The RelE/ParE family toxin from Rhizobium poses a mixed chemical problem. The site on this target combines helices, strands and loops, with greasy side chains close to charged ones. A binder has to cover the nonpolar surface while finding partners for the polar groups it takes out of water.

The target sequence: MWSGTARADLMSQYRYIAESSSAAADKFILDIERKAQSFARLGLTGIARDHLRPGLRSFSYRQRVFYFVVSDIALRVVRVIHAHEDTSPEDFTESIA

The starting binder, a nanobody: QVQLQESGGGLVQPGGSLRLSCAASGDISGIDSMGWYRQAPGHQRELVAVKSSDGEIYYTESVKGRFTISRDNARKMVYLQMNSLKPEDTAVYYCNARRVRSLGFVYEPKNYWGQGTQVTVSS

This is the structural model for those sequences.
């Protein structure tokens, strides 16, 4: 079960890749999930992105940027966006529990 | 439920070596990673080295090539071999064990900490 906005991001990217190859789209999803889990498992903290939203952090993997927030109890990936896409504070205003 | 006990800290000259040890006890099944953090006076605790249960390793940039994390599963021990020590490595070193529950892109860590062991590198 994924966060709402991160799930929407991945679904959109999955559909785009699947137009050419469903096998490639399946590998993409598994690779993304594996990388996010590895990052959390290792306790990595990434790069601060407070200019987009207070408390927002990011890490890059291949052609994607993972945006996440850290609370006292959880690390929550909120967006997974193509590298070099323009981002603004409006992309991160939704609260996700 | 997980207890960690560090040892091996001390005073050493620049360029010297120390080996930190961490003995783990209690319910260590399901631990996703073990590693070492350090905290110098006036600074936040920082990750130094971590090894996941599937063998993935991370070192913070300032210690790469000088520090080596290893694990002895039979003895429930985690080690940090610290070579070529510098004054900026002076800190209290903490052993950490982490269990991570995941549900989608939400990751809930539970961290266990030792009491810390002082490492002092003096010129």
């Amino acid at each position: 079960m994924w966060s709402g906005t991160a799930r929407a991001d991945l679904m959109s990217q999955y559909r785009y890749i699947a137009e050419s190859s469903s096998a490639a789209a399946d590998k993409f999803i598994l690779d993304i999930e594996r990388k996010a889990q590895s990052f959390a498992r290792l306790g990595l903290t990434g790069i601060a992105r407070d200019h987009l939203r207070p408390g927002l952090r990011s890490f890059s993997y291949r052609q994607r940027v993972f945006y996440f927030v850290v609370s006292d109890i959880a690390l929550r990936v909120v967006r997974v966006i193509h590298a070099h896409e323009d981002t603004s504070p409006e992309d991160f205003t939704e609260s996700i529990a | 439920q997980v207890q960690l006990q560090e040892s091996g800290g001390g005073l050493v000259q620049p360029g010297g070596s120390l080996r930190l040890s961490c003995a783990a006890s209690g319910d260590i099944s399901g631990i996703d990673s073990m590693g070492w953090y350090r905290q110098a006076p006036g600074h936040q605790r920082e990750l130094v080295a971590v090894k996941s249960s599937d063998g993935e390793i991370y070192y913070t940039e300032s210690v790469k090539g000088r520090f080596t994390i290893s694990r002895d599963n039979a003895r429930k021990m985690v080690y940090l071999q610290m070579n070529s020590l510098k004054p900026e490595d002076t800190a209290v070193y903490y052993c950490n064990a982490r269990r991570v529950r995941s549900l989608g892109f939400v990751y809930e860590p539970k961290n266990y900490w030792g009491q810390g062991t002082q490492v002092t590198v003096s010129s």

All structures and binding effects described here are computed, not measured. Numbering runs sequentially along each chain, with no antibody scheme. Mutations are always in the nanobody, and CDR1, CDR2 and CDR3 are its binding loops. Each variant is built on the current lead and compared with it.

## Variant 1: R99D+P109L

Problem: What happens when CDR3 has a charge reversed and a proline replaced, in R99D+P109L?

Solution: Predicted binding is greatly improved, and this becomes the current lead. P109 only grazed target I73 and A74, whereas L109 rests against both and forms a backbone hydrogen bond with I73. Unlike proline, leucine has a backbone NH to donate. Binder R98 loses contact with target G43 but bonds to the backbone of target R41, and binder N111 bonds to that of target D72. Position 99 has no steady contact either way, so L109 is the likelier cause, though it is not tested alone.

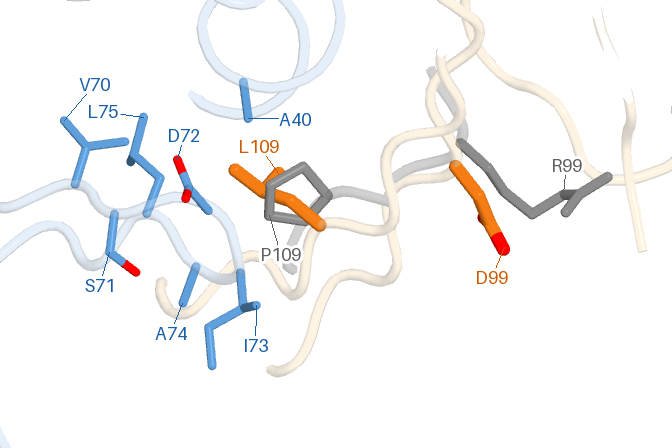
R99D+P109L near target I73 and A74, with old side chains in gray, new ones in orange and target residues in blue. In every panel, a dashed line is a polar contact in that particular model; a bond that most other predictions lack is treated as absent in the text.

## Variant 2: E56W+E108W

Problem: How does E56W+E108W fare, with tryptophan replacing a glutamate in both CDR2 and CDR3?

Solution: The modelled interaction gets much weaker. Position 56 loses its hydrogen bond to target S38 and most of its contact with target L42. W108 lies against target I73 and A74, which glutamate only brushed, but the added contact does not rescue the pair.

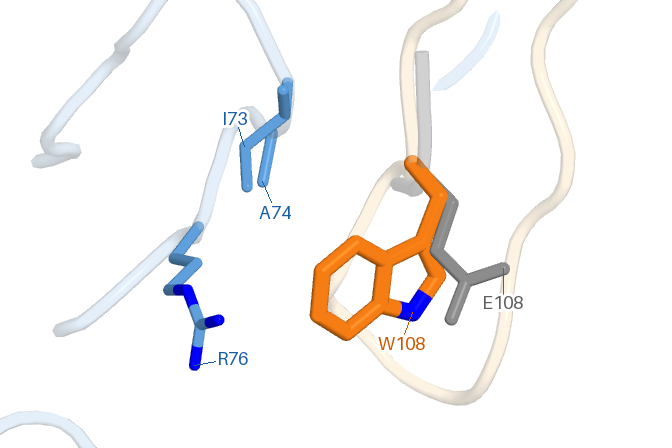
E108W beside target I73, A74 and R76.

## Variant 3: S52H

Problem: What does an imidazole ring do in CDR2, through S52H?

Solution: Computed binding goes down sharply. Serine lightly touched target L42, while histidine presses against target R41. The ring may crowd an arginine that several binder residues already hold.

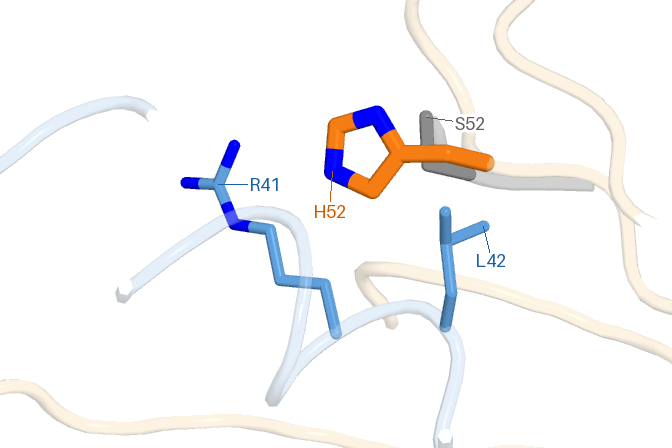
S52H with target R41 and L42.

## Variant 4: S33Y

Problem: Can S33Y move CDR1's hydroxyl out onto an aromatic ring?

Solution: Predicted binding is greatly reduced, and the complex cannot be modelled reliably. S33 hydrogen-bonds to the backbone of target R41. Tyrosine's hydroxyl sits much farther out, probably too far to make the same bond.

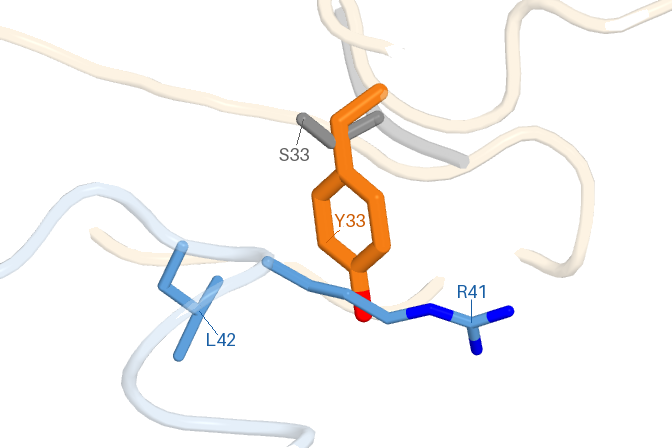
S33Y next to target R41 and L42.

## Variant 5: F105L

Problem: What comes of trading an aromatic side chain for an aliphatic one in CDR3, with F105L?

Solution: Computed binding goes up, making this the current lead. Leucine keeps the contacts with target A6, L10 and V77 and the backbone hydrogen bond to V77, while giving up target I32, E33 and A36. Lost contacts do not explain a gain, but leucine may fit this nonpolar patch more comfortably.

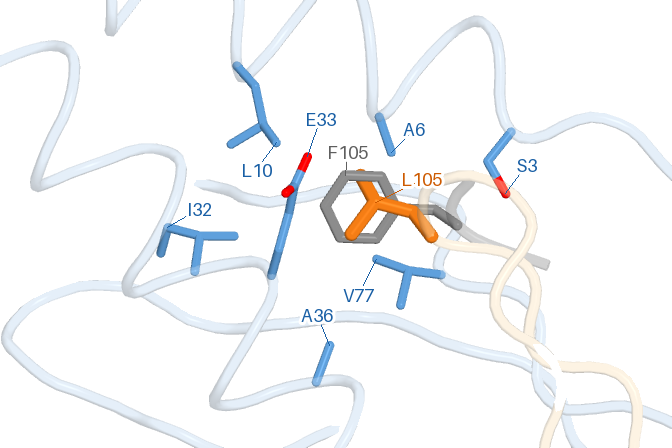
F105L among target A6, L10, I32, E33, A36 and V77.

## Variant 6: S52Y+L103G

Problem: How does S52Y+L103G do, adding bulk to CDR2 and removing it from CDR3?

Solution: The modelled interaction becomes far weaker, with no dependable binding geometry. S52 only skimmed target L42, as L103 did target W2. A ring at 52 echoes S52H, but glycine could also loosen CDR3.

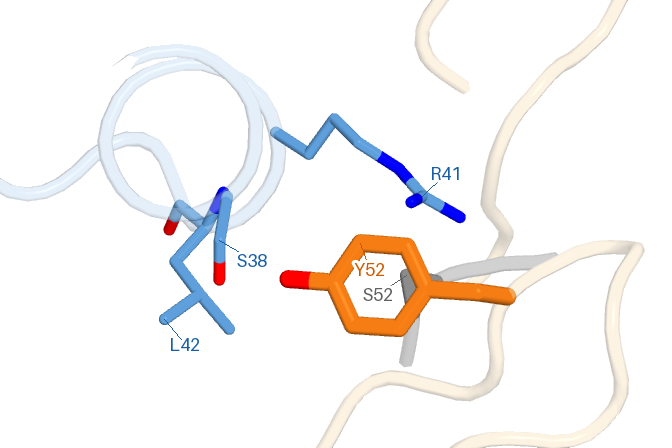
S52Y alongside target S38, R41 and L42.

## Variant 7: S33D+L109F

Problem: What follows from S33D+L109F, an acid in CDR1 and a ring in CDR3?

Solution: Computed binding drops steeply, and the nanobody's placement is uncertain. The mutations replace serine's bond to the target R41 backbone and leucine's fit against target I73 and A74. Aspartate might seem suited to an arginine, but it cannot donate a hydrogen bond to a backbone carbonyl. Either mutation could be responsible.

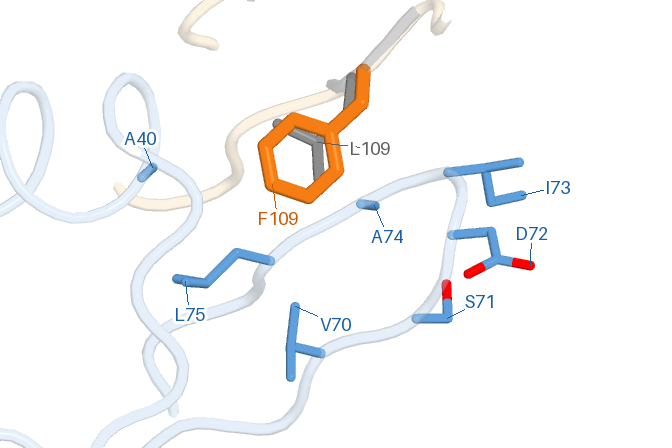
L109F near target residues V70 to L75 and A40.

## Variant 8: L105I+L109M

Problem: Do the conservative CDR3 swaps L105I+L109M make a difference?

Solution: Predicted binding is reduced. M109 reproduces leucine's contacts. I105 keeps the backbone bond to target V77 and the contact with target A6, but no longer nestles against target L10 and V77. Isoleucine branches closer to the backbone, which may limit its reach.

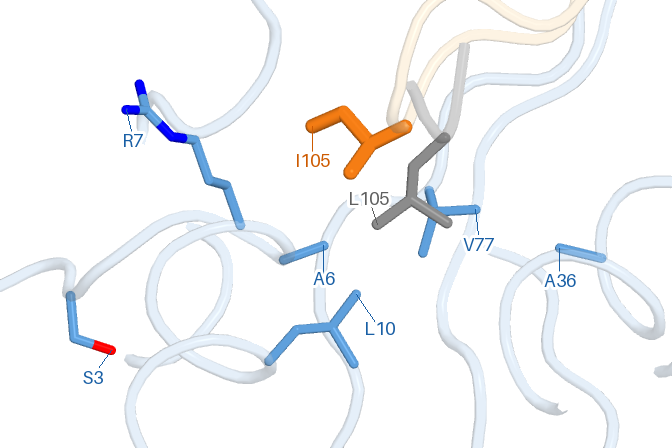
L105I with target A6, L10 and V77.

## Variant 9: S33K+V106F

Problem: What is the effect of S33K+V106F, which enlarges one residue each in CDR1 and CDR3?

Solution: The modelled interaction gets much weaker, and no trustworthy complex emerges. Lysine would put a long, positive side chain where serine met target R41. Phenylalanine would need more room than valine took against target W2 and R76. Their effects cannot be separated.

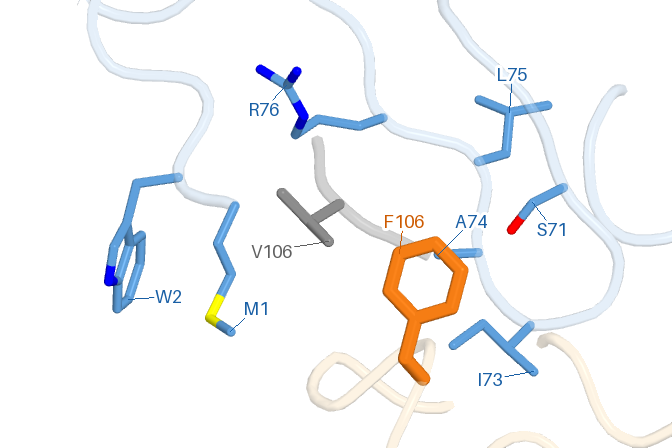
V106F near target W2 and R76, with the variant laid onto the earlier design's pose.

## Variant 10: D54N+E56H

Problem: What happens when D54N+E56H removes two negative charges from CDR2?

Solution: Predicted binding is essentially unchanged, and the current lead stays. Position 54 loses its salt bridge to target R41, position 56 loses its hydrogen bond to target S38, and only glancing contacts remain. These polar links may earn little over interacting with water, and binder D32 still pairs with the arginine.

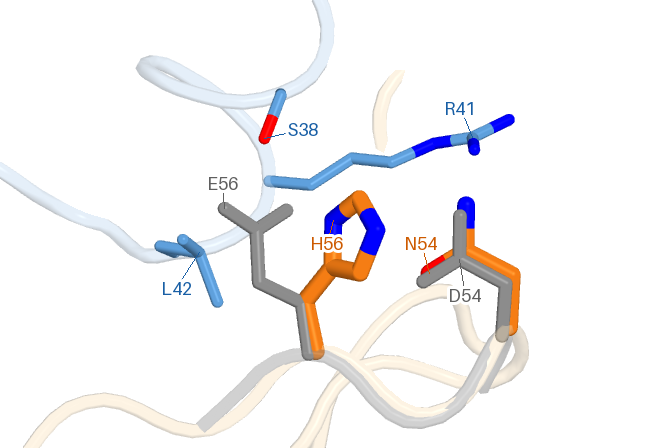
D54N+E56H facing target S38, R41 and L42.

## Variant 11: R98Y

Problem: Can tyrosine stand in for a CDR3 arginine, as in R98Y?

Solution: Computed binding goes far down, leaving the binding mode unresolved. R98 hydrogen-bonds to the backbone of target R41. A rigid ring probably cannot copy the reach of that long, flexible donor.

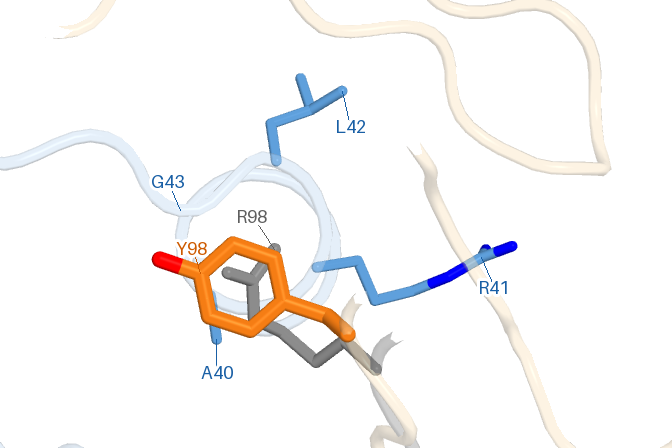
R98Y by target A40, R41, L42 and G43.

## Variant 12: L103I+L105R

Problem: How does CDR3 respond to an isomer swap and a new charge, L103I+L105R?

Solution: Predicted binding is heavily reduced. Position 103 loses its faint contact with target W2. R105 leaves the patch formed by target A6, L10 and V77, bonds through its backbone to target M1 and W2, and lies against target W2 and R7. Lost nonpolar packing and repulsion from R7 are plausible costs.

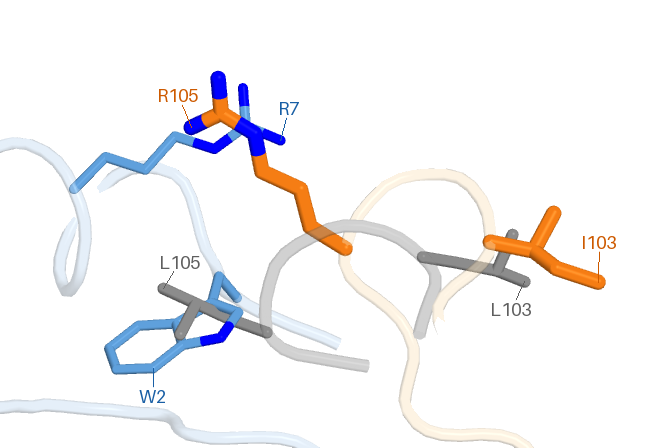
L103I+L105R with target W2 and R7, the old binder laid onto the new pose.

## Variant 13: Y107H

Problem: What does a smaller aromatic ring do in CDR3, with Y107H?

Solution: The modelled interaction gets weaker. Histidine keeps the contacts with target A36, Q37, A40 and L75, plus the backbone bond to L75. It loses tyrosine's hydrogen bond to the target E33 backbone, suggesting that the distant hydroxyl matters.

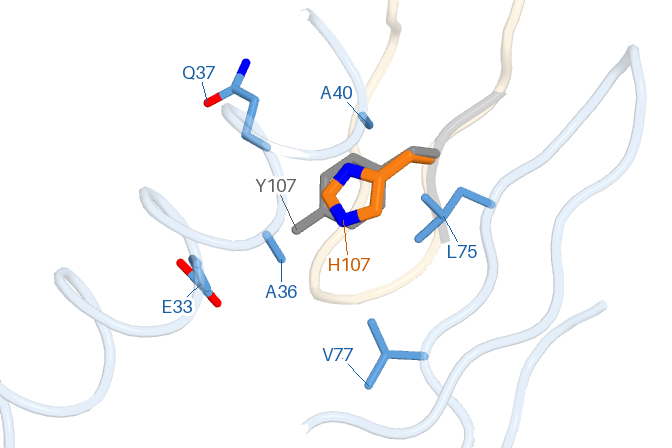
Y107H among target E33, A36, Q37, A40 and L75.

## Variant 14: L105W+Y107M

Problem: What if L105W+Y107M shifts the aromatic bulk along CDR3?

Solution: Computed binding falls a long way. W105 gives up target A6 but reaches target W2, I32 and F66. M107 keeps tyrosine's packing without its bond to target E33, and binder D32 loses its salt bridge to target R41. The large indole may displace the binder, though neither mutation is isolated.

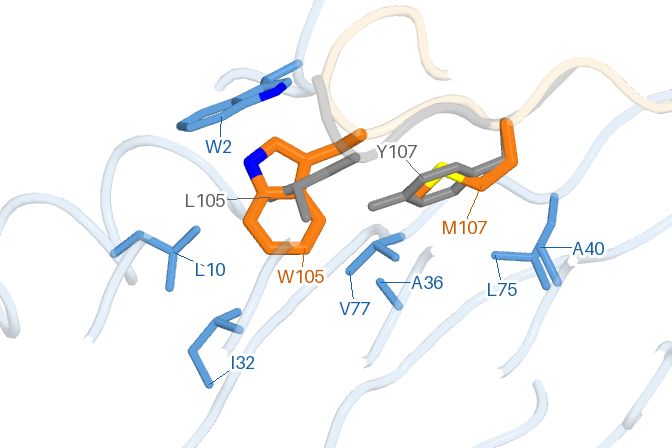
L105W+Y107M with target W2, L10, I32, A36, A40, L75 and V77.

## Variant 15: V50Q

Problem: How does V50Q fare, putting a polar amide at the base of CDR2?

Solution: Computed binding holds about level, so the mutation is not kept. Glutamine leans on target L42 as valine did, perhaps using the nonpolar stem of its side chain.

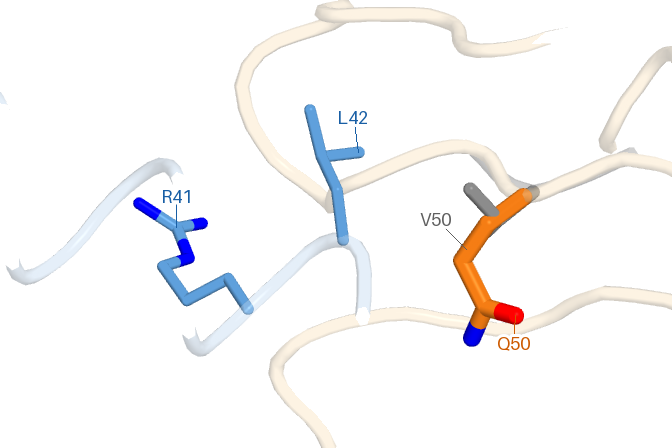
V50Q beside target R41 and L42.

## Variant 16: R98H+V106I

Problem: What results from R98H+V106I, shortening one CDR3 side chain and lengthening another?

Solution: Predicted binding is strongly reduced. H98 touches target R41 and G43, but its hydrogen bond moves from the backbone of R41 to that of target A40. I106 keeps target R76 and loses target W2. Binder Y107 gains a bond to the target Q37 backbone, while binder N111 loses its bond to target D72. Together these suggest a less favorable seating of the loop.

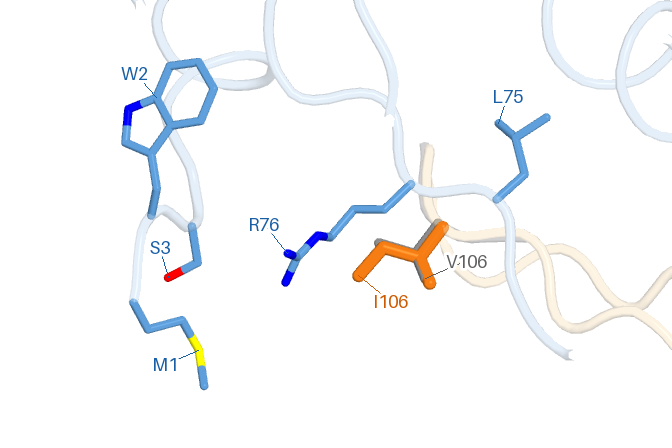
V106I near target W2, L75 and R76.

## Variant 17: L103S+Y107R

Problem: What does a more polar CDR3, from L103S+Y107R, bring?

Solution: The modelled interaction weakens greatly, and its geometry is unreliable. L103 hardly met target W2, whereas Y107 covered target A36, Q37, A40 and L75. A charge on that mostly nonpolar surface is the likelier culprit, but this is not tested alone.

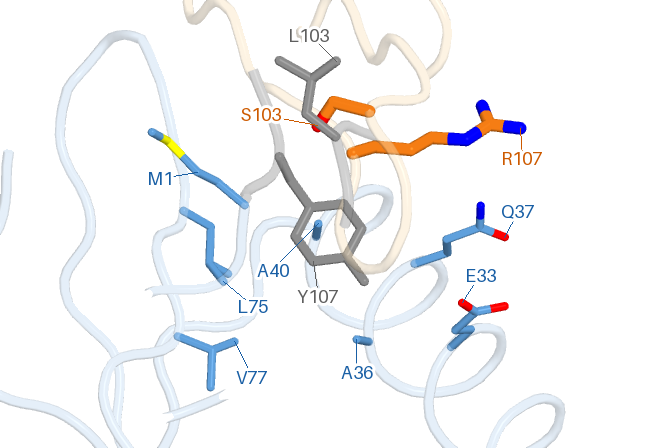
L103S+Y107R near target M1, E33, A36, Q37, A40 and L75.

## Variant 18: L105I+Y107H

Problem: How do two previously seen mutations behave together in L105I+Y107H?

Solution: Computed binding goes down sharply. I105 again loses its packing against target L10 and V77, and H107 again lacks the bond to target E33. The drop exceeds that of Y107H alone, so isoleucine appears to carry its own cost.

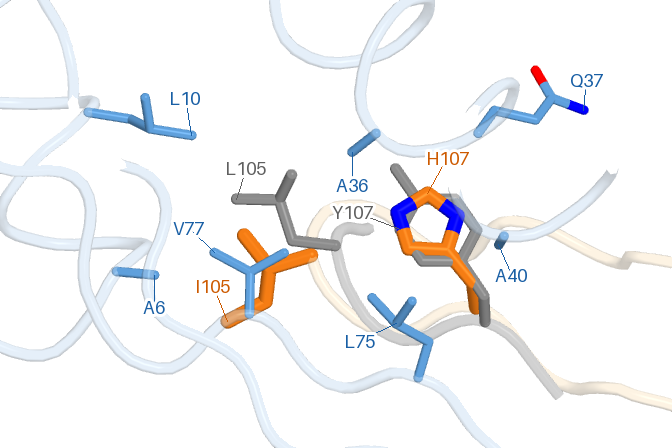
L105I+Y107H with target A6, L10, A36, Q37, A40, L75 and V77.

## Variant 19: L105F+L109I

Problem: What happens when L105F+L109I restores the original phenylalanine alongside a new isoleucine?

Solution: Predicted binding is reduced. F105 regains target I32, E33 and A36 but loses target A6. I109 matches leucine's contacts, while binder R98 loses its bond to the target R41 backbone. This agrees with the earlier preference for leucine at 105, although I109 may contribute.

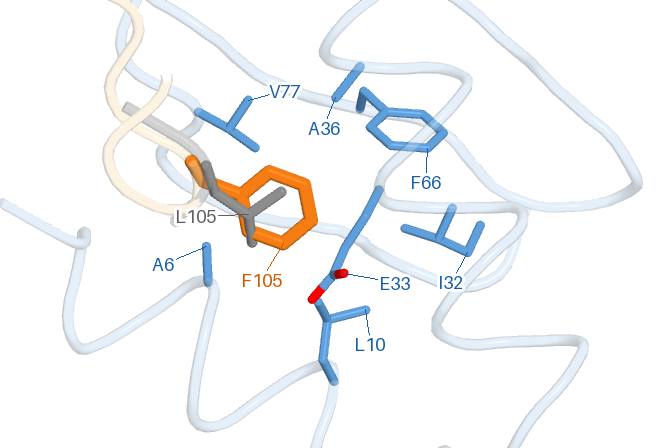
L105F among target A6, L10, I32, E33, A36, F66 and V77.

## The final design

The best design is variant 5, carrying R99D+F105L+P109L. Its predicted binding is greatly improved over the start, and its interface is modelled with confidence.

Its sequence: QVQLQESGGGLVQPGGSLRLSCAASGDISGIDSMGWYRQAPGHQRELVAVKSSDGEIYYTESVKGRFTISRDNARKMVYLQMNSLKPEDTAVYYCNARDVRSLGLVYELKNYWGQGTQVTVSS

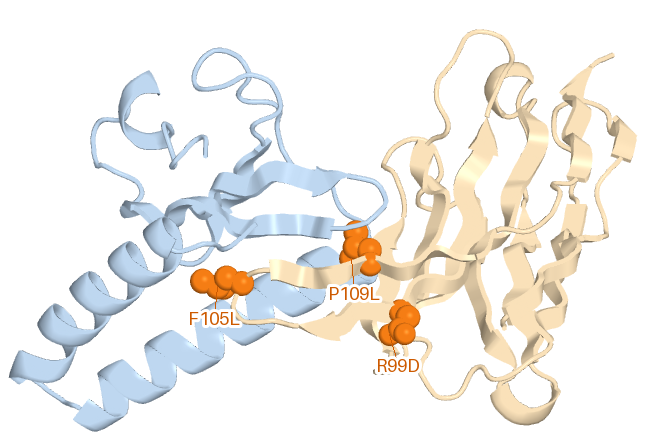
The whole final complex, with the target in pale blue, the binder in pale orange and side chains that differ from the start as orange spheres.

## What this target wants

The predictions favor a CDR3 that runs along the target's strand and adjoining loop, with backbone hydrogen bonds from binder 105, 107 and 109 to target V77, L75 and I73. Leucine is preferred at 105, against target A6, L10 and V77. Tyrosine suits 107, where it covers a mostly nonpolar surface and reaches the target E33 backbone. Leucine is the best-supported choice at 109 and valine at 106, though both were varied only in pairs.

Around target R41, the models favor a small hydroxyl at binder 33, a long donor in R98 and a small residue at 52, with D32 supplying a salt bridge. Binder 50 tolerates glutamine, and 54 and 56 can give up their charges together.

The predictions argue against rings at 33, 52 and 98, and variants with a positive charge at 105 or 107 also fare poorly. Extra bulk is no dependable gain, since touching more of this target can accompany weaker computed binding.